# A three-helix minibinder against a biotin carboxyl carrier protein

A lone tryptophan lies among the strands of the target, the biotin carboxyl carrier protein subunit of acetyl-CoA carboxylase from a Flavobacteriales bacterium. The third helix of a 68-residue minibinder rests against its ring. All structures and binding outcomes here come from computation rather than experiment.

Target sequence: MEFEFSDNHIVHLEKISEEEWNINNRRVKASLANLSDDEFHVLKADISFRIHIEGINSDTGAFDMMVNGKRMSLRAKGKYEALLTSLGLDSLSSSKAKDLKAPMPGLVLDVAVKEGQNIEVGDTLIILEAMKMENVIKAEAAGKVKEIRVGTSDSVEKNQVLITFVN

Starting binder: SEEEEELLRIAEELAPYVMIYLIYGEEAIKAALGEERGEEVAEMNKEPMAFFLILVAELVEVRERRRQ

This is the structural model for those sequences.
């Protein structure tokens, strides 16, 4: 894959194998493992890195991580919404946010928003485990989170109100 | 440093792809786009994720060298 920056700088990225990668004209020996949905391991030149992605804010582009016990932050370059559009993921349910109700019984794995947060269509709100599968529950309309009524590890029933929004 | 800045530029350019991968996941992308296109899009995000992780590791290495 290739990126061109505004100063005409070009970056080439190429996967050679599961253990060899090109970054521009540098060959990098690295192997990767997914430890969980948000935690990863990199073994690079016999040095181990444990990377935990602690937070993502799609409004600000903030991207917060913990790497081997040290905090690291990045900011996505303001192209997130344009990328969603180019991939066809911008399908919109316009207008007013309604209370989020559980579509099925399950276990809350993650609450991806906080009270007071502004949300847009497609923002992840809650991840629910049902039938041994992760079910990502996304916003169907823009709004502002008023109250979060559940937490991680809570069991929920179909149609149980999980999140309310400011009207 | 110039090396750190370059690594950051690349990682920050990859971050939107990583955000989509982590926020939606393969199931939600397939639900939005249909099975065939959704699988294609979900697969497209795996390489950016891999490079992102490698670049994060390199950023740590560069920063460790500067502390010496």
């Amino acid at each position: 894959m290739e990126f061109e920056f505004s100063d005409n700088h070009i970056v080439h990225l190429e996967k050679i194998s599961e253990e060899e990668w090109n970054i521009n004209n540098r060959r990098v020996k690295a192997s990767l493992a997914n430890l969980s949905d948000d935690e990863f391991h990199v073994l690079k030149a016999d040095i181990s890195f444990r990377i935990h992605i602690e937070g993502i804010n799609s409004d600000t582009g903030a991207f917060d991580m913990m790497v081997n016990g040290k905090r690291m932050s990045l900011r996505a370059k303001g192209k997130y919404e344009a990328l969603l559009t180019s991939l066809g993921l911008d399908s919109l349910s316009s207008s007013k946010a309604k209370d989020l109700k559980a579509p099925m019984p399950g276990l809350v794995l993650d609450v991806a928003v906080k009270e007071g947060q502004n949300i847009e269509v497609g923002d992840t709100l809650i991840i629910l485990e049902a039938m041994k599968m992760e079910n990502v529950i996304k916003a169907e309309a823009a709004g502002k989170v008023k109250e979060i009524r559940v937490g991680t590890s809570d069991s929920v029933e179909k149609n149980q109100v999980l999140i309310t929004f400011v009207n | 440093s110039e090396e750190e800045e370059e690594l950051l530029r690349i990682a920050e350019e990859l971050a939107p792809y990583v955000m989509i991968y982590l926020i939606y996941g393969e199931e939600a992308i397939k639900a939005a786009l249909g099975e065939e296109r959704g699988e294609e899009v979900a697969e497209m995000n795996k390489e950016p994720m891999a490079f992102f992780l490698i670049l994060v590791a390199e950023l740590v290495e560069v920063r460790e060298r500067r502390r010496q």

Each trial makes substitutions in the template, the best binder so far, and is compared with it.

Trial 1. Once Glu12Gln/Ile23Asn is introduced, the predicted interaction is essentially unaltered, and the template stays. Both positions lie in the first helix. Gln12 gives up packing against target Leu74 but hydrogen-bonds to the backbone of target Arg75 and Lys77. Asn23 exchanges packing on target Ile56 and Tyr80 for a hydrogen bond to that tyrosine. Polar gains may offset nonpolar losses.

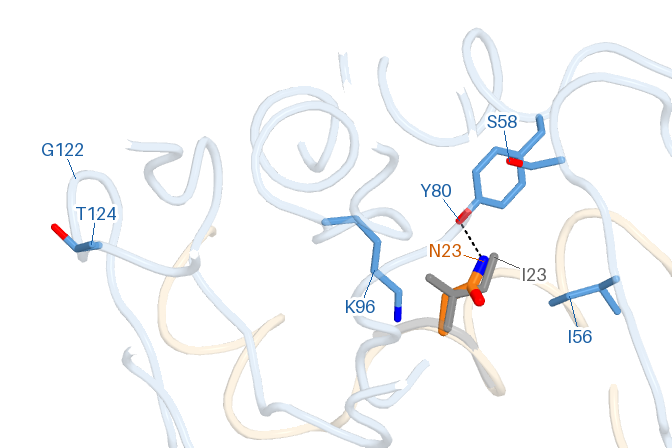
Ile23Asn near target Ile56 and Tyr80, with the old side chain gray, the new one orange and target residues blue. Here and below, any dashes link polar atoms that lie close in one sampled model; a bond that most other predictions lack is treated as absent in the text.

Trial 2. With Glu6Ser/Ala57Phe in place, the binder is predicted to underperform the template, and the pair is dropped. The short Ser6 loses glutamate's hydrogen bond to target His9. In the third helix, Ala57 touches only target Phe49, whereas phenylalanine also reaches Val42, Lys44 and Ile47. The ring may crowd a closely fitted surface, though the lost bond could also matter.

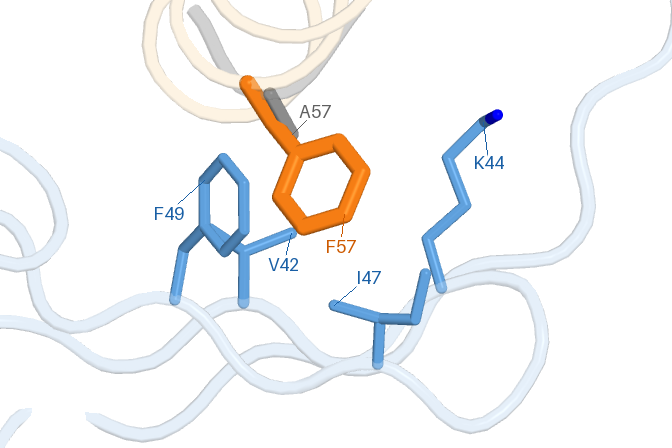
Ala57Phe with target Val42, Lys44, Ile47 and Phe49.

Trial 3. With Glu13Lys/Tyr21Phe in place, modelled binding is about the same, so the template stands. Lys13 lies against target Phe3 and Phe5 as glutamate does, suggesting that these rings use the side chain's hydrocarbon stem regardless of charge. Binder Tyr21 only grazes target Asn34, and phenylalanine makes no lasting contact.

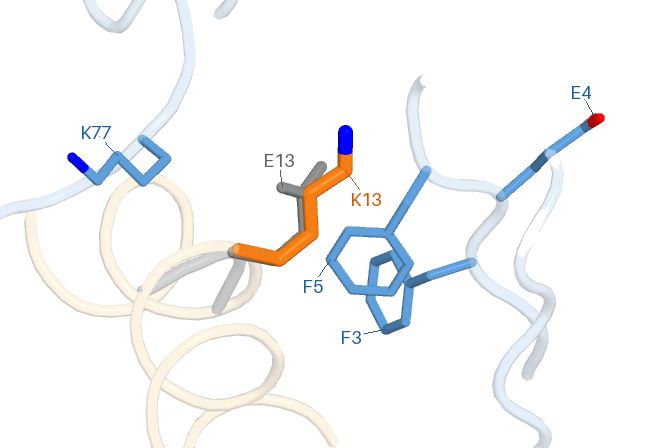
Glu13Lys beside target Phe3 and Phe5.

Trial 4. Applied to the template, Glu12Gln/Pro48Tyr favors predicted binding, and both substitutions are carried forward. Gln12 again bonds to the backbone of target Arg75 and Lys77. In the third helix, Pro48 touches only target Met1, while tyrosine also covers Phe3. Elsewhere, binder Glu3 gains a salt bridge to target Arg26, and binder Glu6 shifts its hydrogen bond from target His9 to Asn24. Since Gln12 brings no gain in trial 1, the added aromatic packing is a plausible cause, but it is never tested alone.

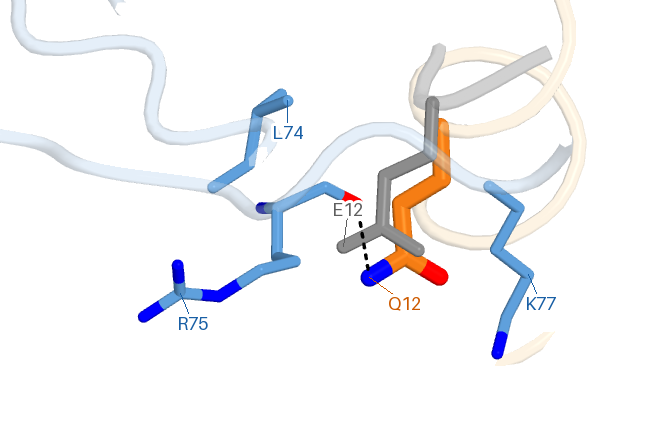
Glu12Gln with target Leu74, Arg75 and Lys77.

Trial 5. Once Ala50Glu/Phe51Met is introduced, the computed interaction holds steady, and neither substitution is kept. Both third-helix positions still touch the target's tryptophan, Trp21. Glu50 adds a salt bridge to target Lys15 and packing on Leu32, while Met51 trades target Ile23 for Lys15. A flexible nonpolar chain can apparently replace the ring, at least alongside Glu50.

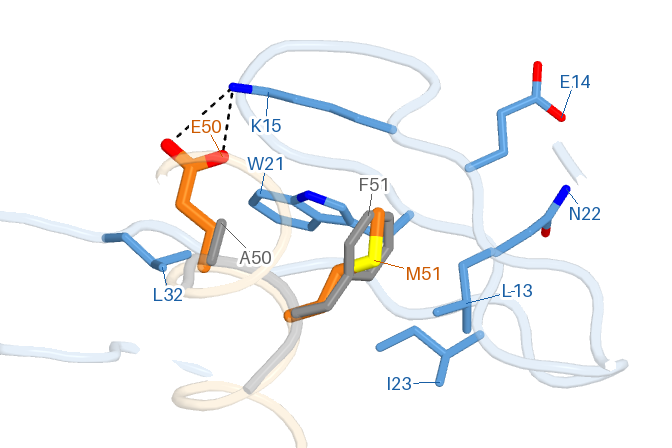
Ala50Glu/Phe51Met around target Lys15, Trp21 and Ile23.

Trial 6. With Ile23Asn/Ala50Glu in place, the binder is expected to match the template, which is retained. Asn23 again swaps packing for a hydrogen bond to target Tyr80. Glu50 pairs with target Lys15 but also approaches target Glu18, whose like charge may cancel the benefit.

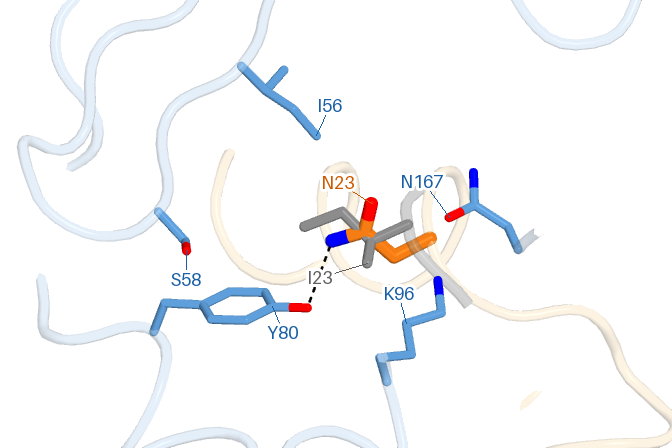
Ile23Asn near target Ile56, Tyr80, Lys96 and Asn167.

Trial 7. With Leu22Arg/Met49Arg in place, predicted binding is stronger, and this design becomes the template. In the first helix, Leu22 contacts target Phe40, Ile53 and Ile56. Arginine keeps only Ile56 of these but forms a salt bridge to Asp38 in a target loop. Arg49 lies on target Phe40 as methionine does, and binder Met19 gains contact with target Ala76. Arginine's long stem and charged tip seem suited to this border between nonpolar and acidic surface, although neither substitution can be credited alone.

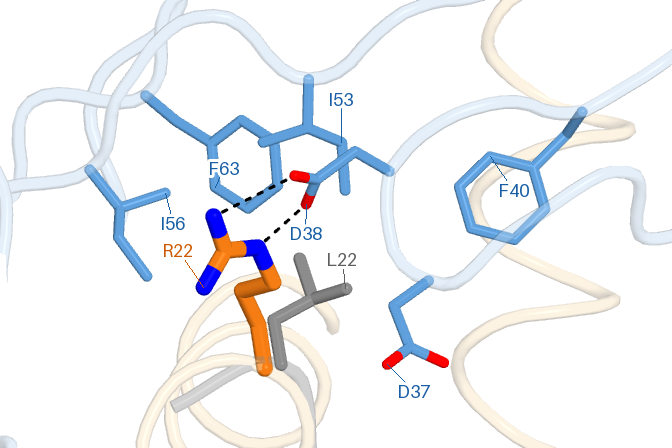
Leu22Arg with target Asp38, Phe40, Ile53 and Ile56.

Trial 8. Applied to the template, Glu3Asp/Glu64Asn is neutral for predicted binding and is set aside. The shorter Asp3 preserves the salt bridge to target Arg26. Near the binder's other end, Asn64 loses the bridge to target Lys70, which suggests that this peripheral pair contributes little.

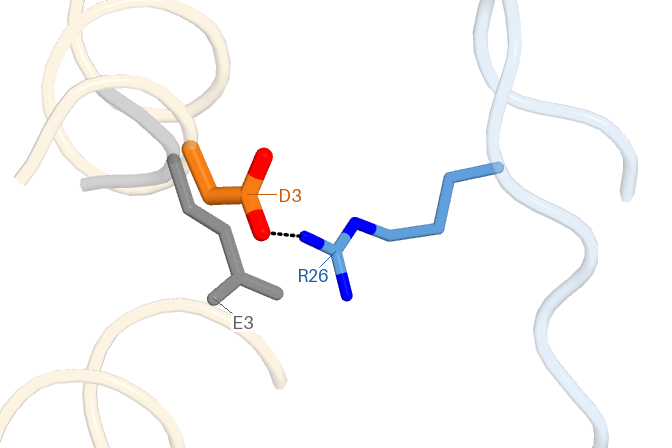
Glu3Asp beside target Arg26.

Trial 9. Once Glu6Arg/Glu47Phe is introduced, the modelled interaction persists at the same level, leaving the template in place. Arg6 loses the hydrogen bond to target Asn24, and Phe47 simply takes over glutamate's contact with target Met1. Position 6 thus looks dispensable here, which casts suspicion on Phe57 in trial 2.

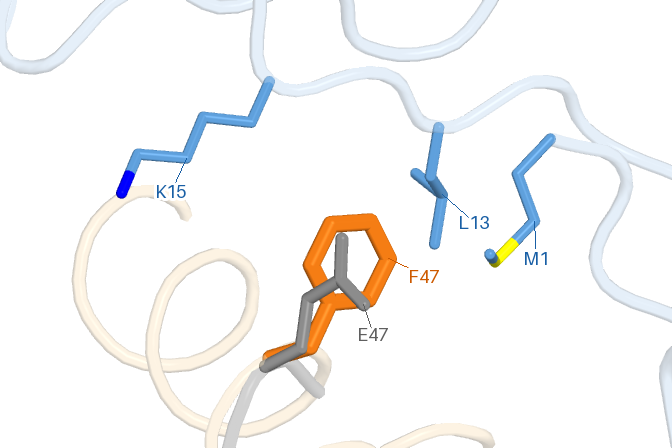
Glu47Phe near target Met1, Leu13 and Lys15.

Trial 10. With Arg22Lys/Leu33Met in place, the binder falls short of the template in the prediction, and the pair is discarded. Lys22 retains the salt bridge to target Asp38 and packs against Ile53 and Ile56. In the second helix, Met33 keeps target Leu89 but loses Gly88. Branched leucine may fit this loop better, though such modest contact changes do not settle the cause.

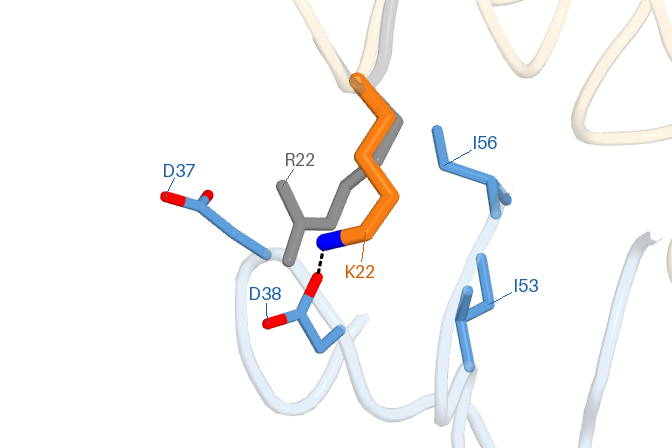
Arg22Lys with target Asp38, Ile53 and Ile56.

Trial 11. With Arg22Gln/Ala50Gly in place, computed binding is comparable, and the template is unchanged. Gln22 replaces the salt bridge with a hydrogen bond to the backbone of target Asp37, while lying against Ile53 and Ile56. Gly50 merely brushes target Trp21. Position 22 therefore seems not to require a charge.

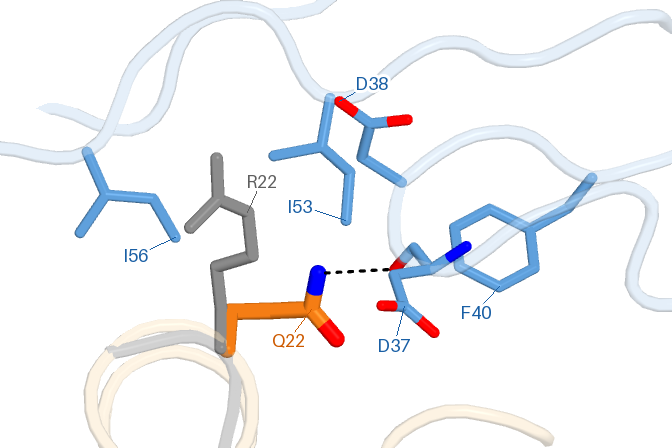
Arg22Gln near target Asp37, Asp38 and Ile56.

Trial 12. Applied to the template, Ile23Gln/Leu33Phe strongly disfavors predicted binding and is not adopted. Gln23 exchanges packing on target Ile56 and Asn167 for a hydrogen bond to Tyr80. Phe33 adds target Leu87 to leucine's contacts. Meanwhile, binder Met19 loses target Gly61 and Ala76, and binder Tyr24 loses its bond to the backbone of target Leu92. Since asparagine is tolerated at position 23, the bulky Phe33 is suspect, but glutamine's extra length could also disturb the fit.

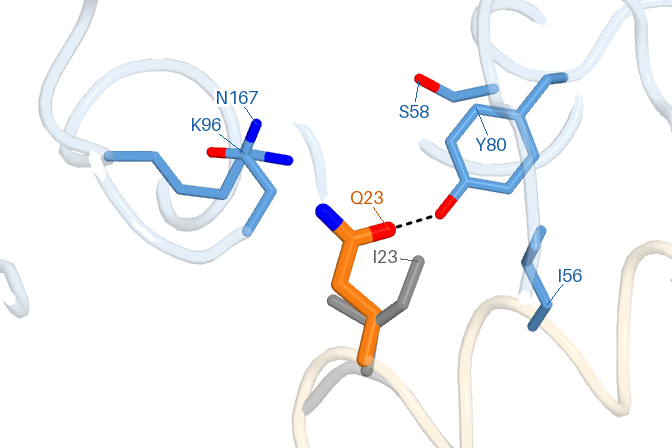
Ile23Gln with target Ile56, Tyr80 and Asn167.

Trial 13. Once Leu14Phe/Ile23Trp is introduced, the predicted interaction weakens, so the template stays. Phe14 keeps leucine's partners, target Phe3 and Leu13. Trp23 leaves target Ile56 and lies against Lys96 and Asn167, and binder Met19 again loses target Gly61 and Ala76. Either larger ring may unseat the first helix.

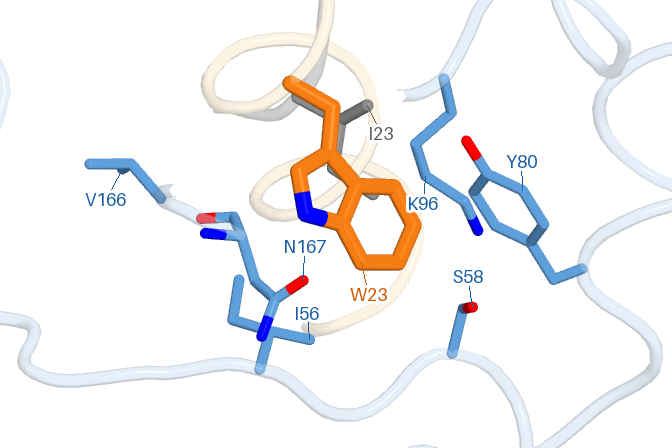
Ile23Trp near target Ile56, Lys96 and Asn167.

Trial 14. With Leu7Met/Ile54Met in place, the binder is predicted to equal the template, and neither substitution is retained. Met7 rests on target Arg26 as leucine does. Met54 keeps target Trp21, Ala30 and Val42 while trading Ile23 and Val28 for Ser31 and Leu32. This stretch of strands apparently accepts more than one nonpolar shape.

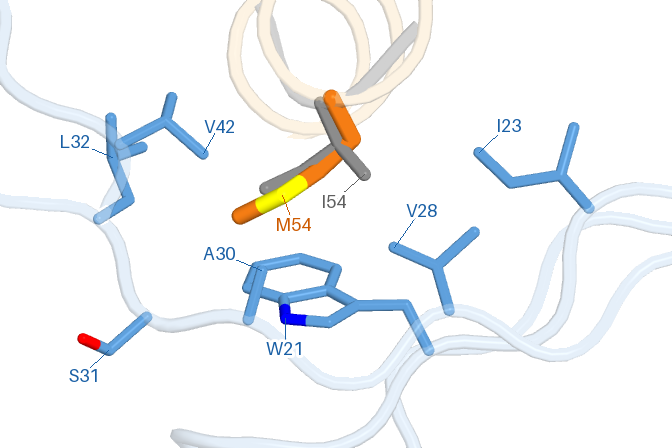
Ile54Met among target Trp21, Val28, Ala30, Leu32 and Val42.

Trial 15. With Arg22Pro/Ile23Asn in place, modelled binding is weaker, and the template stands. Pro22 loses target Asp38 and Ile56 and scarcely reaches Asp37. Asn23 makes its usual bond to target Tyr80, so neither position now covers target Ile56. Binder Met19 also slips off target Gly61 and Ala76. Proline, which lacks the backbone NH needed for helical hydrogen bonding, is the likelier cause.

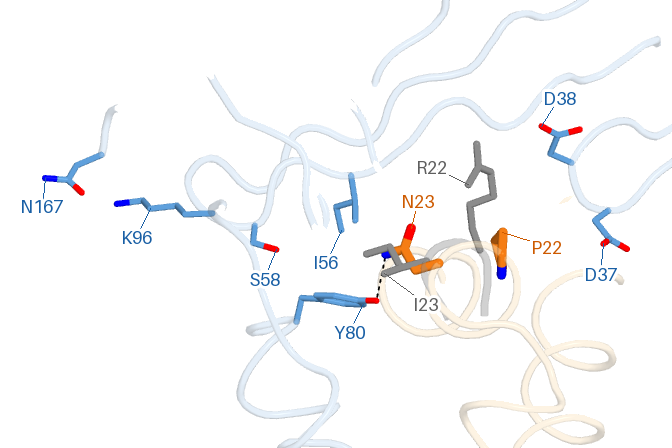
Arg22Pro/Ile23Asn with target Asp38, Ile56 and Tyr80.

Trial 16. Applied to the template, Pro16Trp/Glu64Gln disfavors computed binding and is dropped. In the first helix, Pro16 touches only target Ala76. Tryptophan also reaches target Gly61, Tyr80 and Leu83, among others, and bonds to the backbone of Lys77 and Gly78. However, binder Met19 loses target Ala76, and binder Ile23 loses target Ile56. Gln64 forfeits the bridge to target Lys70, a loss tolerated in trial 8, so displacement by the large ring is the more plausible explanation.

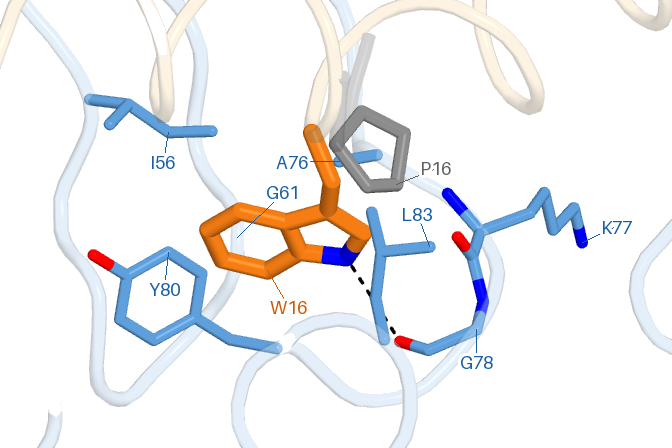
Pro16Trp among target Gly61, Ala76, Lys77, Gly78 and Tyr80.

Trial 17. Once Glu6Asp/Leu7Asn is introduced, the predicted interaction remains much the same, as does the choice of template. Asp6 makes only glancing contact with target Asn24, losing the hydrogen bond, while Asn7 bonds to target Arg26 in place of leucine's packing. The start of the first helix appears permissive.

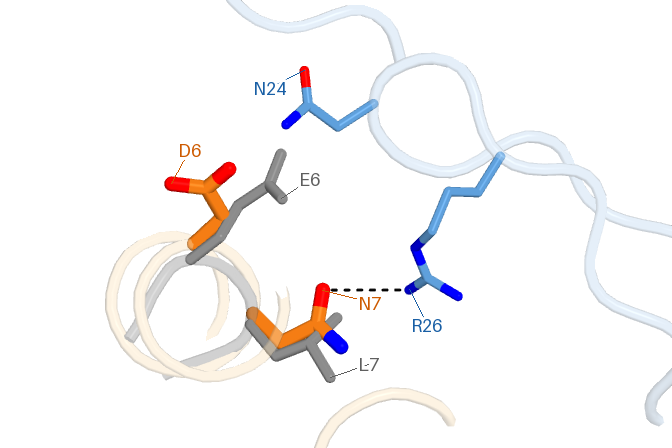
Glu6Asp/Leu7Asn beside target Asn24 and Arg26.

Trial 18. With Ile54Val/Val56Ile in place, the binder is expected to match the template, and the pair is not kept. The smaller Val54 loses target Ile23 and Val42 but still meets Trp21. Ile56 retains valine's partners, target Ile51, Met65 and Met72. These nonpolar surfaces seem to absorb small changes in size.

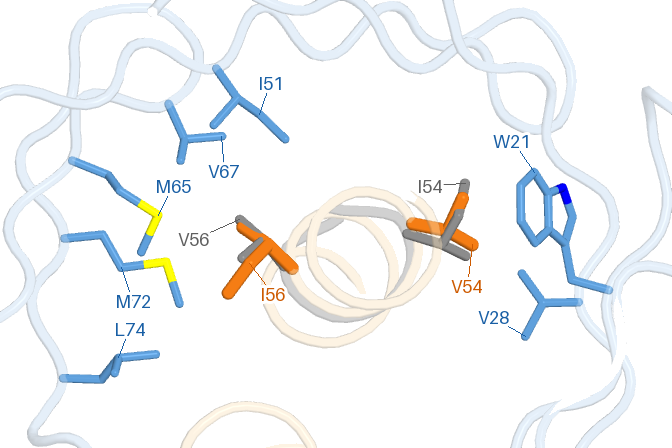
Ile54Val/Val56Ile with target Trp21, Val28, Ile51, Met65 and Met72.

The best design is the template from trial 7, carrying Glu12Gln/Leu22Arg/Pro48Tyr/Met49Arg. It is predicted to bind far better than the starting binder, and its interface is modelled with confidence.

Final binder: SEEEEELLRIAQELAPYVMIYRIYGEEAIKAALGEERGEEVAEMNKEYRAFFLILVAELVEVRERRRQ

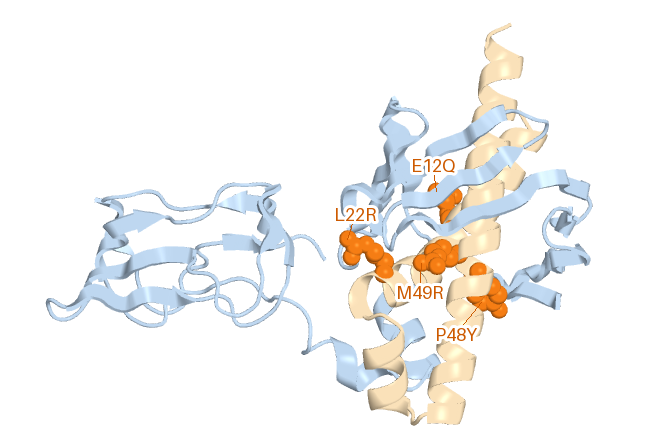
The final complex, with the target pale blue, the binder pale orange and side chains that differ from the start as orange spheres.

The predictions favor a broad nonpolar interface carried by the first and third helices. Binder Ala15, Val18, Met19 and Phe52 gather around target Phe63, and Ile20 lies against the target helix bearing Tyr80, although these binder positions are never varied. Binder positions 51, 54 and 56 accept the nonpolar alternatives tried, with 51 and 54 covering target Trp21.

Around this core, the favored design places a tyrosine at 48 against target Met1 and Phe3, a glutamine at 12 against the target backbone, and an arginine at 49 on target Phe40. Position 22 suits arginine or glutamine, which can touch target Ile56 while bonding to the acidic loop. Salt bridges from positions 50 and 64 appear to add little.

The predictions favor keeping leucine at 33, compact residues at 16 and 57, and isoleucine or asparagine at 23. They argue against large rings at these positions, proline at 22, and changes that pull binder Met19 off target Ala76. Because every trial pairs two substitutions, each of these preferences remains an inference.